A loop lysine, set between an arginine and a glycine, marks the site considered here on the uncharacterized protein y4wH of Sinorhizobium fredii. The binder is an antibody Fv, numbered sequentially along each chain.

Target: MKHIVATLFGILFATAANAAGDSHVLASFPELERALTTGKPVTVTVDLGMCTPATSDTPSTKTRGGVSIDGYRITSDGTLAFADQHFTIDRDGKPVIQFLRYRIRPDGGAEFTMVVFNVPSYERKGTSRVYKCSIGHGLSFFSSQ

Starting design: VH: QVQLQESGPGLVKPSETLSLTCTVSGFSISDYSWHWVRQAPGKGLEWLGVIQFDGDTSYNTPFTSRLTISVDTSKNQFSLKLSSVTAADTAVYYCARSLDYYLDHWGQGTLVTVSS VL: EIVLTQSPDFQSVTPKEKVTITCRASQSVSTFLHWYQQKPDQSPKLLIKHATQLHSGIPSRFSGSGSGTDFTLTINSLEAEDAATYYCQQSKSLPWTFGQGTKLEIK

In silico complex, binder last:
């Protein structure tokens, strides 16, 4: 919250202290790569409603989410790759792990993949779900400076 | 040993509902996607629809108003109901399994004849 | 919907010969193209998955090639047991579709 304190003598309290809490949108692959490779914390928000299903078993969805990028790699073709995982319960009450993979190409195109595994066996449960997104369209990236 | 076995009436009257069940052994039904495919006598294969591991269904366009695919996890079975049948629905019906976008296990097929 | 057109519809072949069956898609299916064999009075059997991958237990005389719109199933040194109808199938888009089939007979 920005606060302005006005006094009778025109003394203003500067709001510069709030700059550390601001989020910067990383609107391009070069900005995203630079933020990561210089060690800035980066988060991603997901809105699959803005993405396109890429395979026949992938349903349209309005699913939204977010994750901090804790680990990543830049592959030899320049693709940014990172992942996340969720332990949860399937519709039959059994524990499962959802593996979420993000791949962002230098042109700004992106792929989001979800695979479900049974636990503790780690055998696959169902088919992969795949969405085509892009930076700023279905996947939005932010740094806190 | 993995087996898929179709069962149900082999003769159905026009305008009635065709109902088939596929019994699965050797796998948990909740880990895969399950399909129905049919083949009219002397004709090719026609994909009817799928029920996914999470319960989502998708049906081939001509069948969206008549076809229901459902699963019974407790019996390790999935089912087909096709309403308002005509002679054109006479076919061998196959159940099949997928995981990676291909049909790797098939039932033996059951002939269903639609006749007065 | 994606239409798959196979060629030829029918072929009578001599044992030990090489056979080529083609499948053309009306739009790209990438590598989501699979091949099945159906012998008389039997259910279909998966031969080739994802255009080129031989399914477990299938003899090495079967091979697949192609991507996008043009695909080929090849049977090297045909055997009498290969008399069957062969289908291609795409899973790139719903609805999943099959080609019309290619019937092979052995002389």
């Amino acid at each position: 919250m920005k606060h302005i304190v006005a006094t009778l003598f025109g003394i203003l309290f500067a709001t510069a202290a709030n700059a550390a809490g601001d989020s910067h949108v990383l609107a391009s692959f070069p900005e995203l790569e630079r933020a990561l490779t210089t060690g800035k914390p980066v988060t991603v928000t997901v809105d699959l409603g803005m993405c396109t299903p890429a395979t026949s078993d992938t349903p349209s969805t309005k699913t939204r989410g977010g994750v901090s990028i804790d680990g990543y790699r830049i592959t030899s073709d320049g693709t940014l790759a990172f992942a996340d995982q969720h332990f949860t319960i399937d519709r039959d009450g059994k524990p499962v792990i959802q593996f979420l993979r993000y791949r962002i190409r230098p042109d700004g195109g992106a792929e989001f993949t979800m695979v479900v595994f049974n636990v503790p066996s780690y055998e696959r449960k169902g088919t992969s779900r795949v969405y085509k997104c892009s930076i700023g369209h279905g996947l939005s990236f932010f740094s806190s400076q | 040993q993995v087996q898929l076995q179709e069962s149900g009436p082999g003769l159905v009257k026009p305008s009635e509902t065709l109902s088939l069940t596929c019994t699965v052994s050797g796998f948990s039904i909740s880990d895969y996607s399950w399909h129905w495919v049919r083949q009219a006598p002397g004709k090719g294969l026609e994909w009817l629809g799928v029920i996914q591991f999470d319960g989502d269904t998708s049906y081939n366009t001509p069948f969206t108003s008549r076809l229901t695919i459902s699963v019974d996890t407790s019996k390790n079975q999935f089912s087909l109901k096709l309403s308002s049948v005509t002679a054109a629905d006479t076919a061998v019906y196959y159940c099949a399994r997928s995981l990676d976008y291909y049909l790797d296990h098939w039932g033996q097929g059951t002939l269903v004849t639609v006749s007065s | 919907e994606i239409v798959l057109t196979q060629s030829p519809d029918f072929q009578s072949v001599t044992p030990k010969e090489k056979v080529t069956i083609t499948c053309r898609a009306s739009q790209s299916v990438s590598t989501f193209l699979h091949w099945y064999q159906q012998k008389p009075d039997q259910s279909p059997k998966l031969l080739i998955k994802h255009a080129t991958q031989l399914h477990s237990g299938i003899p090495s005389r079967f091979s697949g090639s192609g991507s996008g719109t043009d695909f080929t199933l090849t049977i090297n040194s045909l055997e009498a047991e290969d008399a069957a109808t062969y289908y291609c199938q795409q899973s790139k888009s719903l609805p999943w579709t099959f080609g019309q089939g290619t019937k092979l007979e052995i002389k």

Binder residues carry the prefix VH or VL, and target residues carry none. Initially, the lysine, K125, pairs with VH D31, while R124 pairs with VH D100 and R129 with VH D54. A second target loop, T55 to D57, meets VH Q52, VH Y101 and CDR-L3. All structures are computed, and each mutation's effect is inferred from the predicted interface rather than measured.

## Design 1

Owing to VH D100M/VL W96S, the predicted complex weakens greatly. The original residues form a salt bridge with R124 and a hydrogen bond and packing contact with S56. The mutant cannot be placed reliably, so neither loss can be singled out. The starting design remains the current lead.

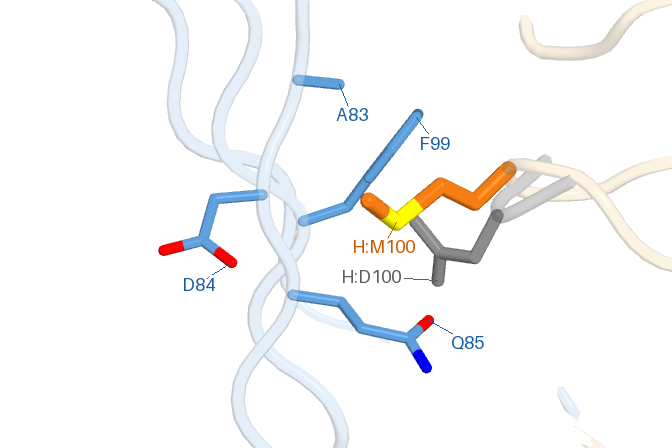
VH D100M near target A83, D84, Q85 and F99, with the previous binder superposed on the new pose (old side chain gray, new orange, target blue). In every panel, a dashed line is a polar contact in that particular model; the text follows the consensus of the predictions, so the two can differ.

## Design 2

VH D31L/VH D56W is predicted to make the antibody bind much worse. Leucine cannot reproduce the side-chain bonds of VH D31 to N118 and K125, and tryptophan adds bulk where VH D56 only grazes P59 and R129. Either could explain why no dependable pose emerges.

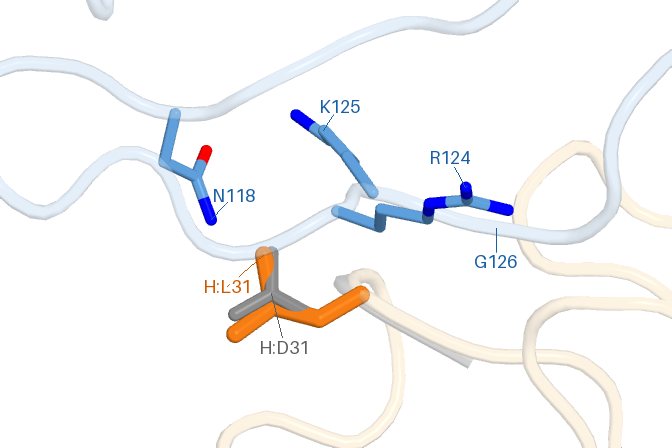
VH D31L with target N118, R124, K125 and G126.

## Design 3

The computed outcome of VH L99F/VL W96S is a large loss of binding. VH L99 rests against R124 and G126, where a rigid ring may fit poorly, and serine removes the indole that meets S56. The new contacts are uncertain.

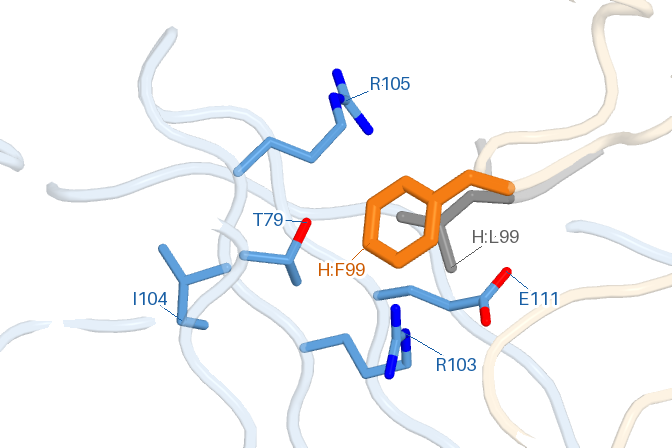
VH L99F near target T79, R103 and R105, with the previous binder superposed.

## Design 4

Following VH S30Q/VH D54Q, predicted binding is sharply reduced. In the current lead, VH S30 hydrogen-bonds to K125 and VH D54 pairs with R129. The mutant has no settled pose, but losing a negative charge beside this basic stretch plausibly contributes.

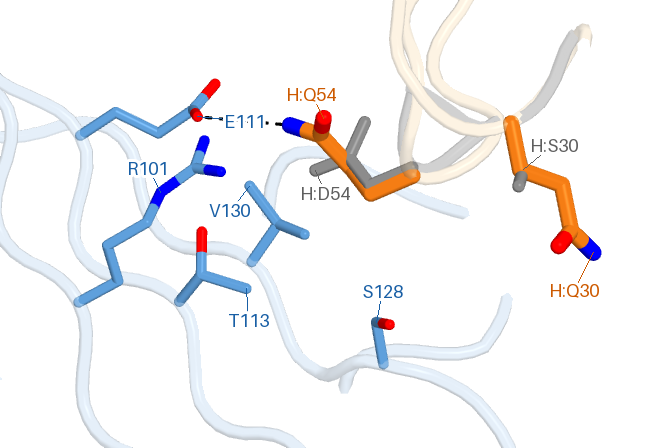
VH S30Q/VH D54Q near target R101, E111, S128 and V130, with the previous binder superposed.

## Design 5

Owing to VH D31S/VL W96S, the modelled complex weakens greatly. The serines remove both the charge facing K125 and the ring against S56. Disturbing both target loops at once may be why the binder's position becomes uncertain.

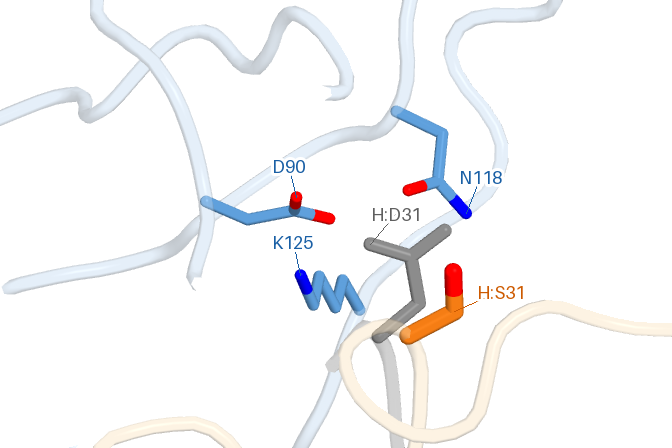
VH D31S near target D90, N118 and K125, with the previous binder superposed.

## Design 6

VH D54E/VH D100Y is expected to make the antibody bind far worse. Glutamate keeps the charge that pairs with R129 but extends it by one carbon, while tyrosine removes the charge facing R124. Without a reliable pose, the cause stays open.

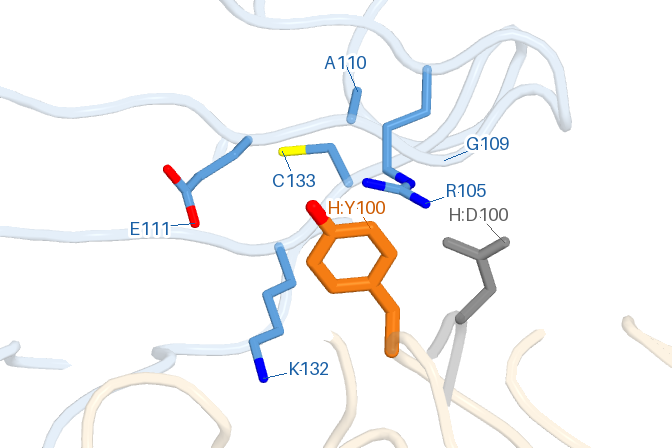
VH D100Y near target R105, E111 and K132, with the previous binder superposed.

## Design 7

The predicted outcome of VH L99T/VL K92N is a large loss of binding. Threonine offers less nonpolar surface to R124 and G126, and VL K92 only skims A54, T55 and S56. These modest contacts do not readily explain the drop, and the new pose is unreliable.

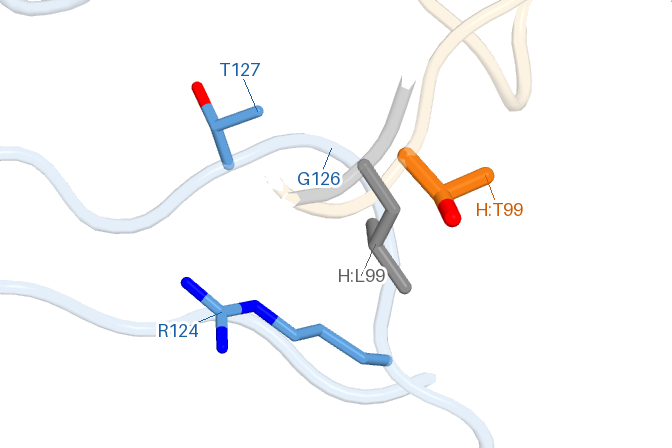
VH L99T with target R124, G126 and T127.

## Design 8

Following VH F53P/VH L99E, computed binding is greatly reduced. Proline removes the ring lying across K125, G126 and R129 and may distort CDR-H2, while glutamate replaces the leucine against R124 and G126. No trustworthy pose separates the two effects.

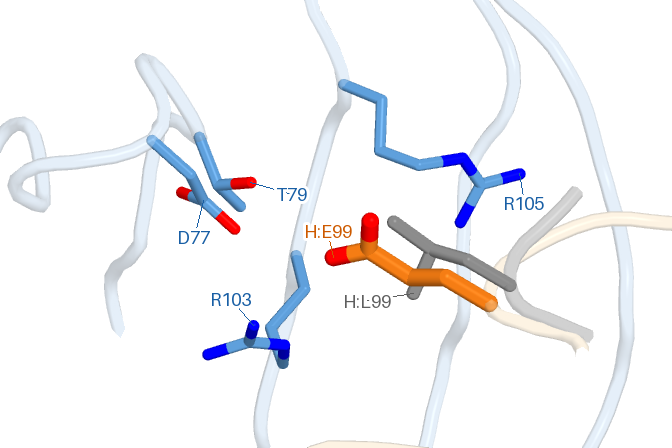
VH L99E near target D77, T79, R103 and R105, with the previous binder superposed.

## Design 9

Owing to VH Q52E/VL S93D, the predicted complex weakens severely. VH Q52 hydrogen-bonds to D57, and VL S93 brushes S56. Two new carboxylates near D57 may repel it, although the mutant's placement is too uncertain to show this.

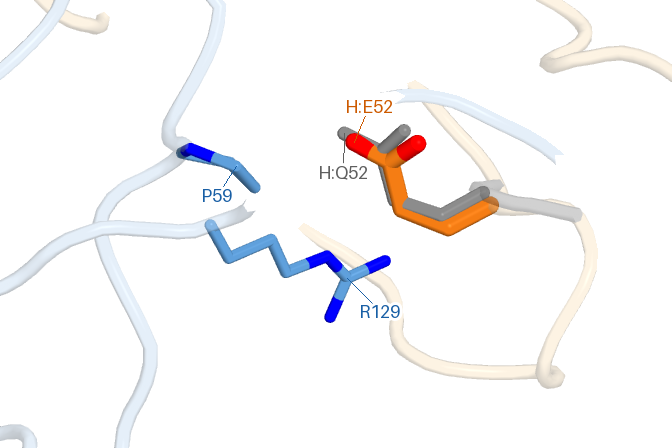
VH Q52E near target P59 and R129, with the previous binder superposed.

## Design 10

VH S33N/VH Q52Y is predicted to make the antibody bind far better. Tyrosine trades the hydrogen bond to D57 for packing against D57 and P59. VH N33 lightly contacts D57, G126 and T127, whereas the serine has no stable contact. Elsewhere, VH F53 reaches V116 and framework VH T73 hydrogen-bonds to D92, while VH L99 leaves R124.

Aromatic rings pack well against proline, which may underlie the gain, but neither mutation is tested alone. Both are carried forward in the current lead.

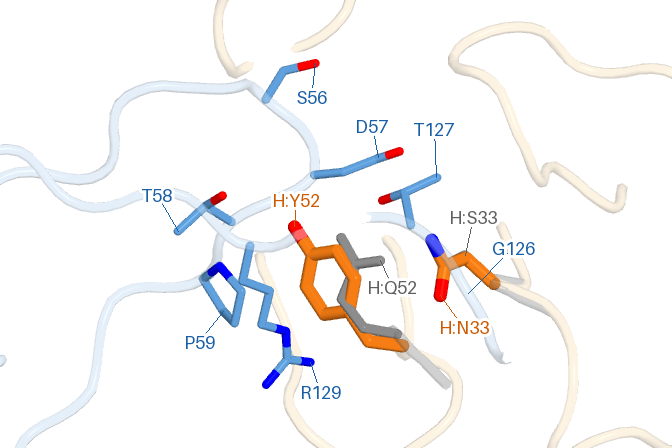
VH S33N/VH Q52Y with target D57, P59, G126 and T127, with the previous binder superposed.

## Design 11

The computed outcome of VH Y101G/VL W96K is no real change in binding. Glycine gives up packing against T55 and D57 but bonds to D57 through its backbone. Lysine preserves both the hydrogen bond and the packing with S56, suggesting that a long donor can stand in for the indole. Among other shifts, VH Y52 gains a bond to the S56 backbone and VH S30 loses those to D92 and K125. Neither mutation is kept.

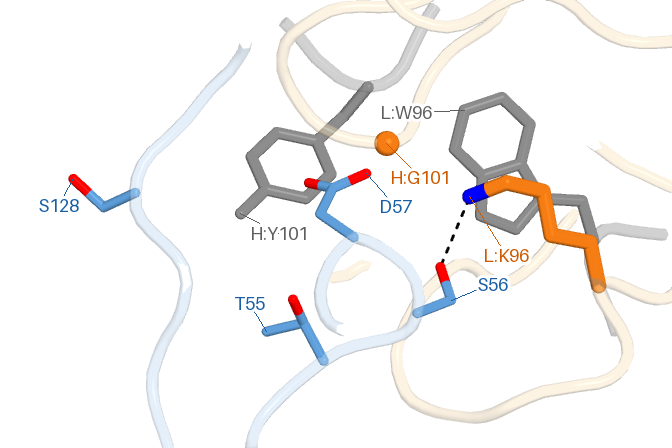
VH Y101G/VL W96K with target T55, S56, D57 and S128.

## Design 12

Following VH D100S/VL Q53E, predicted binding is essentially unaltered. Serine loses the R124 salt bridge and lies against T127, while VL position 53 stays out of steady contact. VH D31 gains a salt bridge with K94 but nears the like-charged D90 and loses its backbone bond to G126. The R124 bridge therefore seems dispensable here, or compensated. The current lead is unchanged.

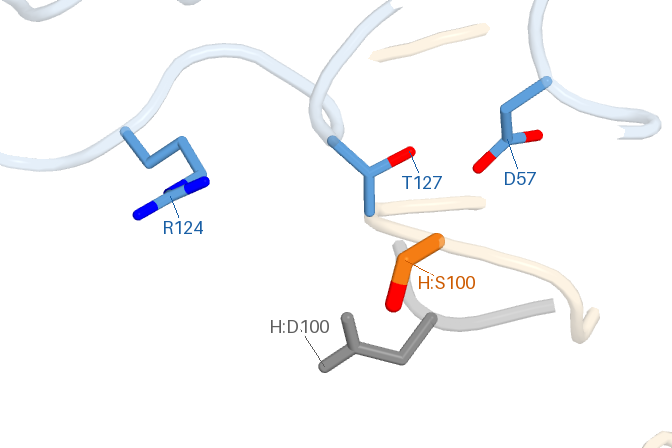
VH D100S with target D57, R124 and T127.

## Design 13

Owing to VH D31H/VH F53T, the modelled complex weakens greatly. Histidine still touches K125 and keeps the backbone bond to G126, but loses the salt bridge and the N118 hydrogen bond. Threonine makes a backbone bond to R91 but forfeits the ring's packing against V116, K125 and G126. Both changes probably loosen the hold around K125, and VH T73 also loses its bond to D92.

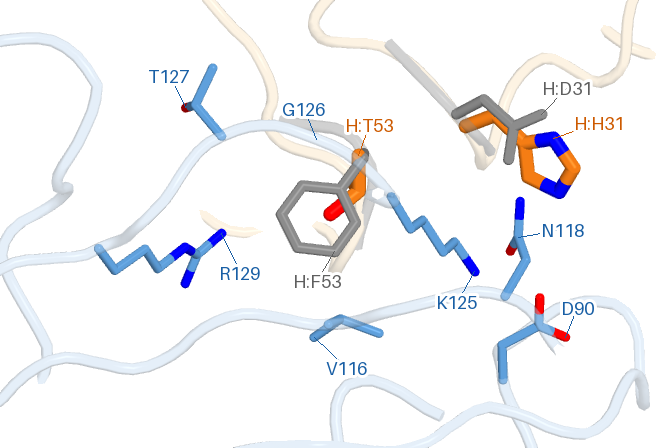
VH D31H/VH F53T with target V116, N118, K125 and G126.

## Design 14

VH D56E/VH L99E is expected to make the antibody bind better. VH E56 stays against P59 and exchanges a salt bridge with R129 for a hydrogen bond to T61, perhaps through its longer reach. VH E99 loses the leucine's contact with G126, and VH D100 parts from R124. With so much lost, the contacts do not clearly explain the gain. Both mutations enter the current lead.

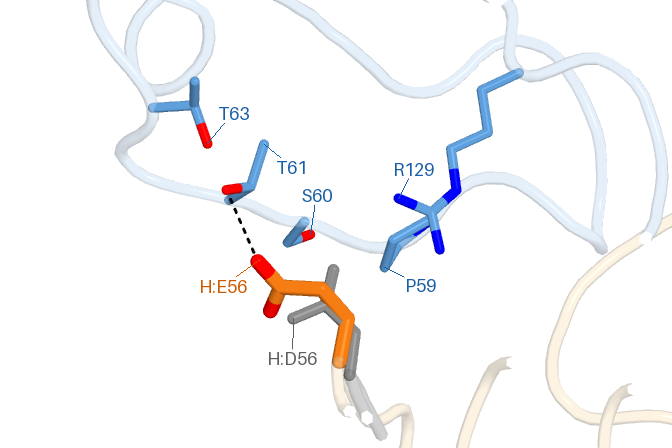
VH D56E with target P59, T61 and R129.

## Design 15

The predicted outcome of VH E99H/VL K92Y is a gain in binding. Where glutamate has no lasting contact, histidine hydrogen-bonds to R124 through both backbone and side chain and nestles against R124 and G126. The salt bridge from VH D100 to R124 returns. VL Y92, like the lysine, only grazes S56, so histidine is the likelier contributor, though it is not isolated. This design becomes the current lead.

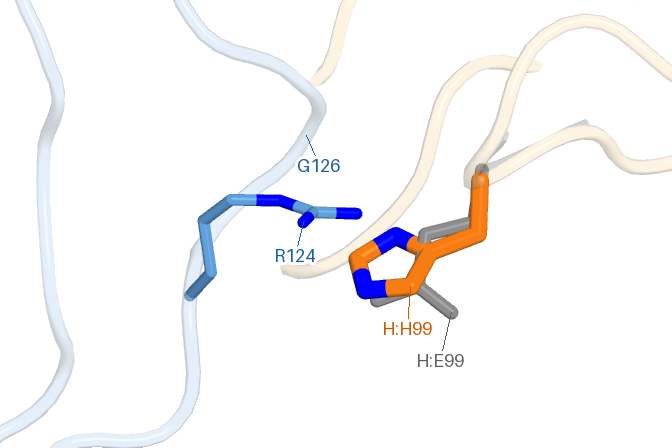
VH E99H with target R124 and G126.

## Design 16

Following VH D31Q/VH G55Q, computed binding is about the same. VH Q31 loses the salt bridge but still rests against K125, keeps the bonds to N118 and G126, and adds one to the R124 backbone. VH Q55 packs against R91, which glycine scarcely reaches. These additions may offset the lost charge. Neither mutation is retained.

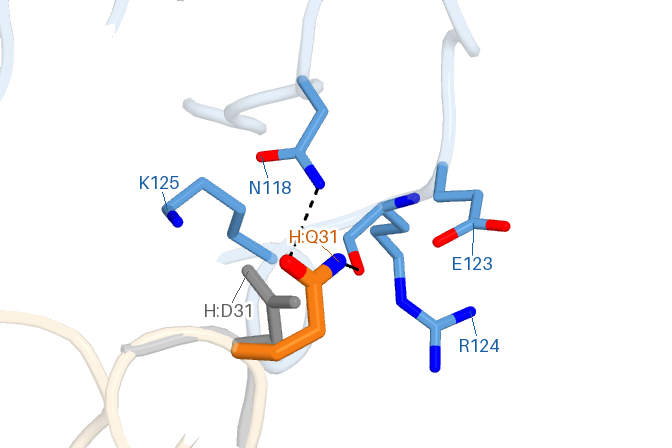
VH D31Q with target N118, E123, R124 and K125.

## Design 17

Owing to VH F53K/VL W96V, the predicted complex weakens sharply. Lysine puts a positive charge where the ring meets V116, K125, G126 and R129, and the valine side chain cannot hydrogen-bond to S56. Repulsion and lost contacts are both plausible, but no reliable pose confirms either.

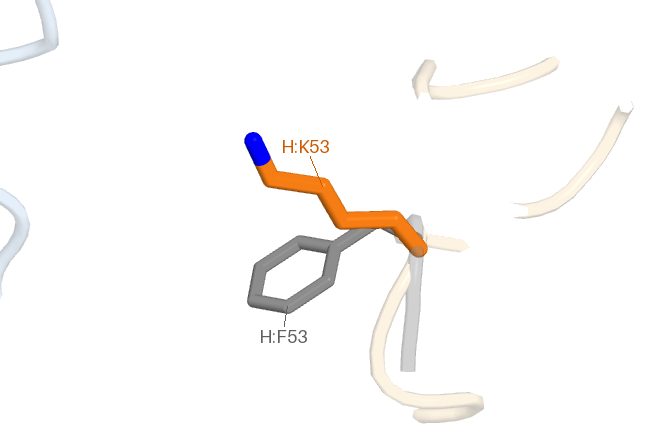
VH F53K with the previous binder superposed and no target residue near enough to draw.

## Design 18

VH Y52E/VH H99Q is predicted to make the antibody bind much worse. Glutamate replaces the ring against D57 and P59 with a charge likely to repel D57, echoing design 9. Glutamine may also fail to match the histidine's fit against R124. The resulting pose is uncertain.

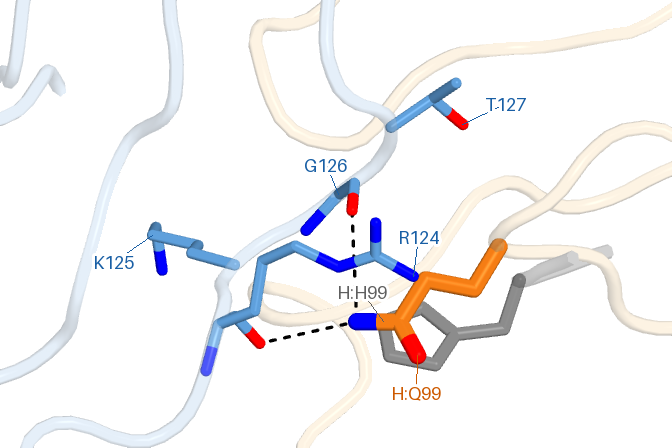
VH H99Q with target R124, K125, G126 and T127.

## Final design and target preferences

Design 15 is the best overall, carrying VH S33N/VH Q52Y/VH D56E/VH L99H/VL K92Y relative to the start. Its interface is modelled with confidence, and it is predicted to bind far better than the starting design.

Final design: VH: QVQLQESGPGLVKPSETLSLTCTVSGFSISDYNWHWVRQAPGKGLEWLGVIYFDGETSYNTPFTSRLTISVDTSKNQFSLKLSSVTAADTAVYYCARSHDYYLDHWGQGTLVTVSS VL: EIVLTQSPDFQSVTPKEKVTITCRASQSVSTFLHWYQQKPDQSPKLLIKHATQLHSGIPSRFSGSGSGTDFTLTINSLEAEDAATYYCQQSYSLPWTFGQGTKLEIK

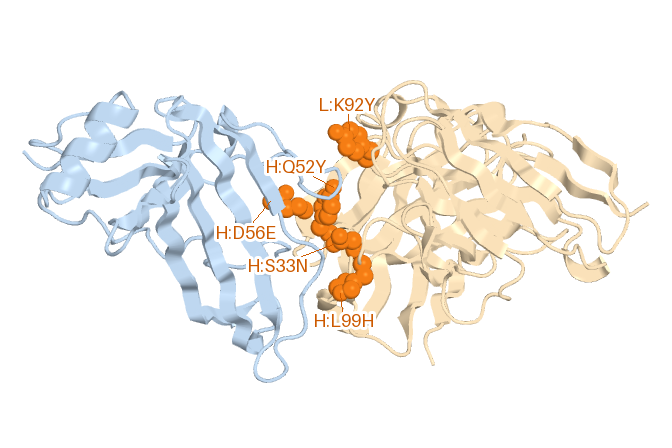
The final complex, with the target pale blue, the binder pale orange and side chains that differ from the start as orange spheres.

Because every design pairs two mutations, preferences at single positions are inferences. Along the basic stretch from R124 to R129, the predictions favor an aromatic ring at VH 53 and a side chain at VH 31 that hydrogen-bonds to N118, such as aspartate or glutamine. They also favor keeping VH D54 opposite R129 and placing histidine at VH 99 against R124. VH D100 pairs with R124 too, although serine is tolerated there.

Along the loop from T55 to T61, the predictions favor tyrosine at VH 52 against D57 and P59, glutamate at VH 56 beside P59, and a long hydrogen-bond donor at VL 96, tryptophan or lysine, for S56. They disfavor designs with an acid at VH 52, a nonaromatic residue at VH 53, leucine, serine or histidine at VH 31, or a short side chain at VL 96.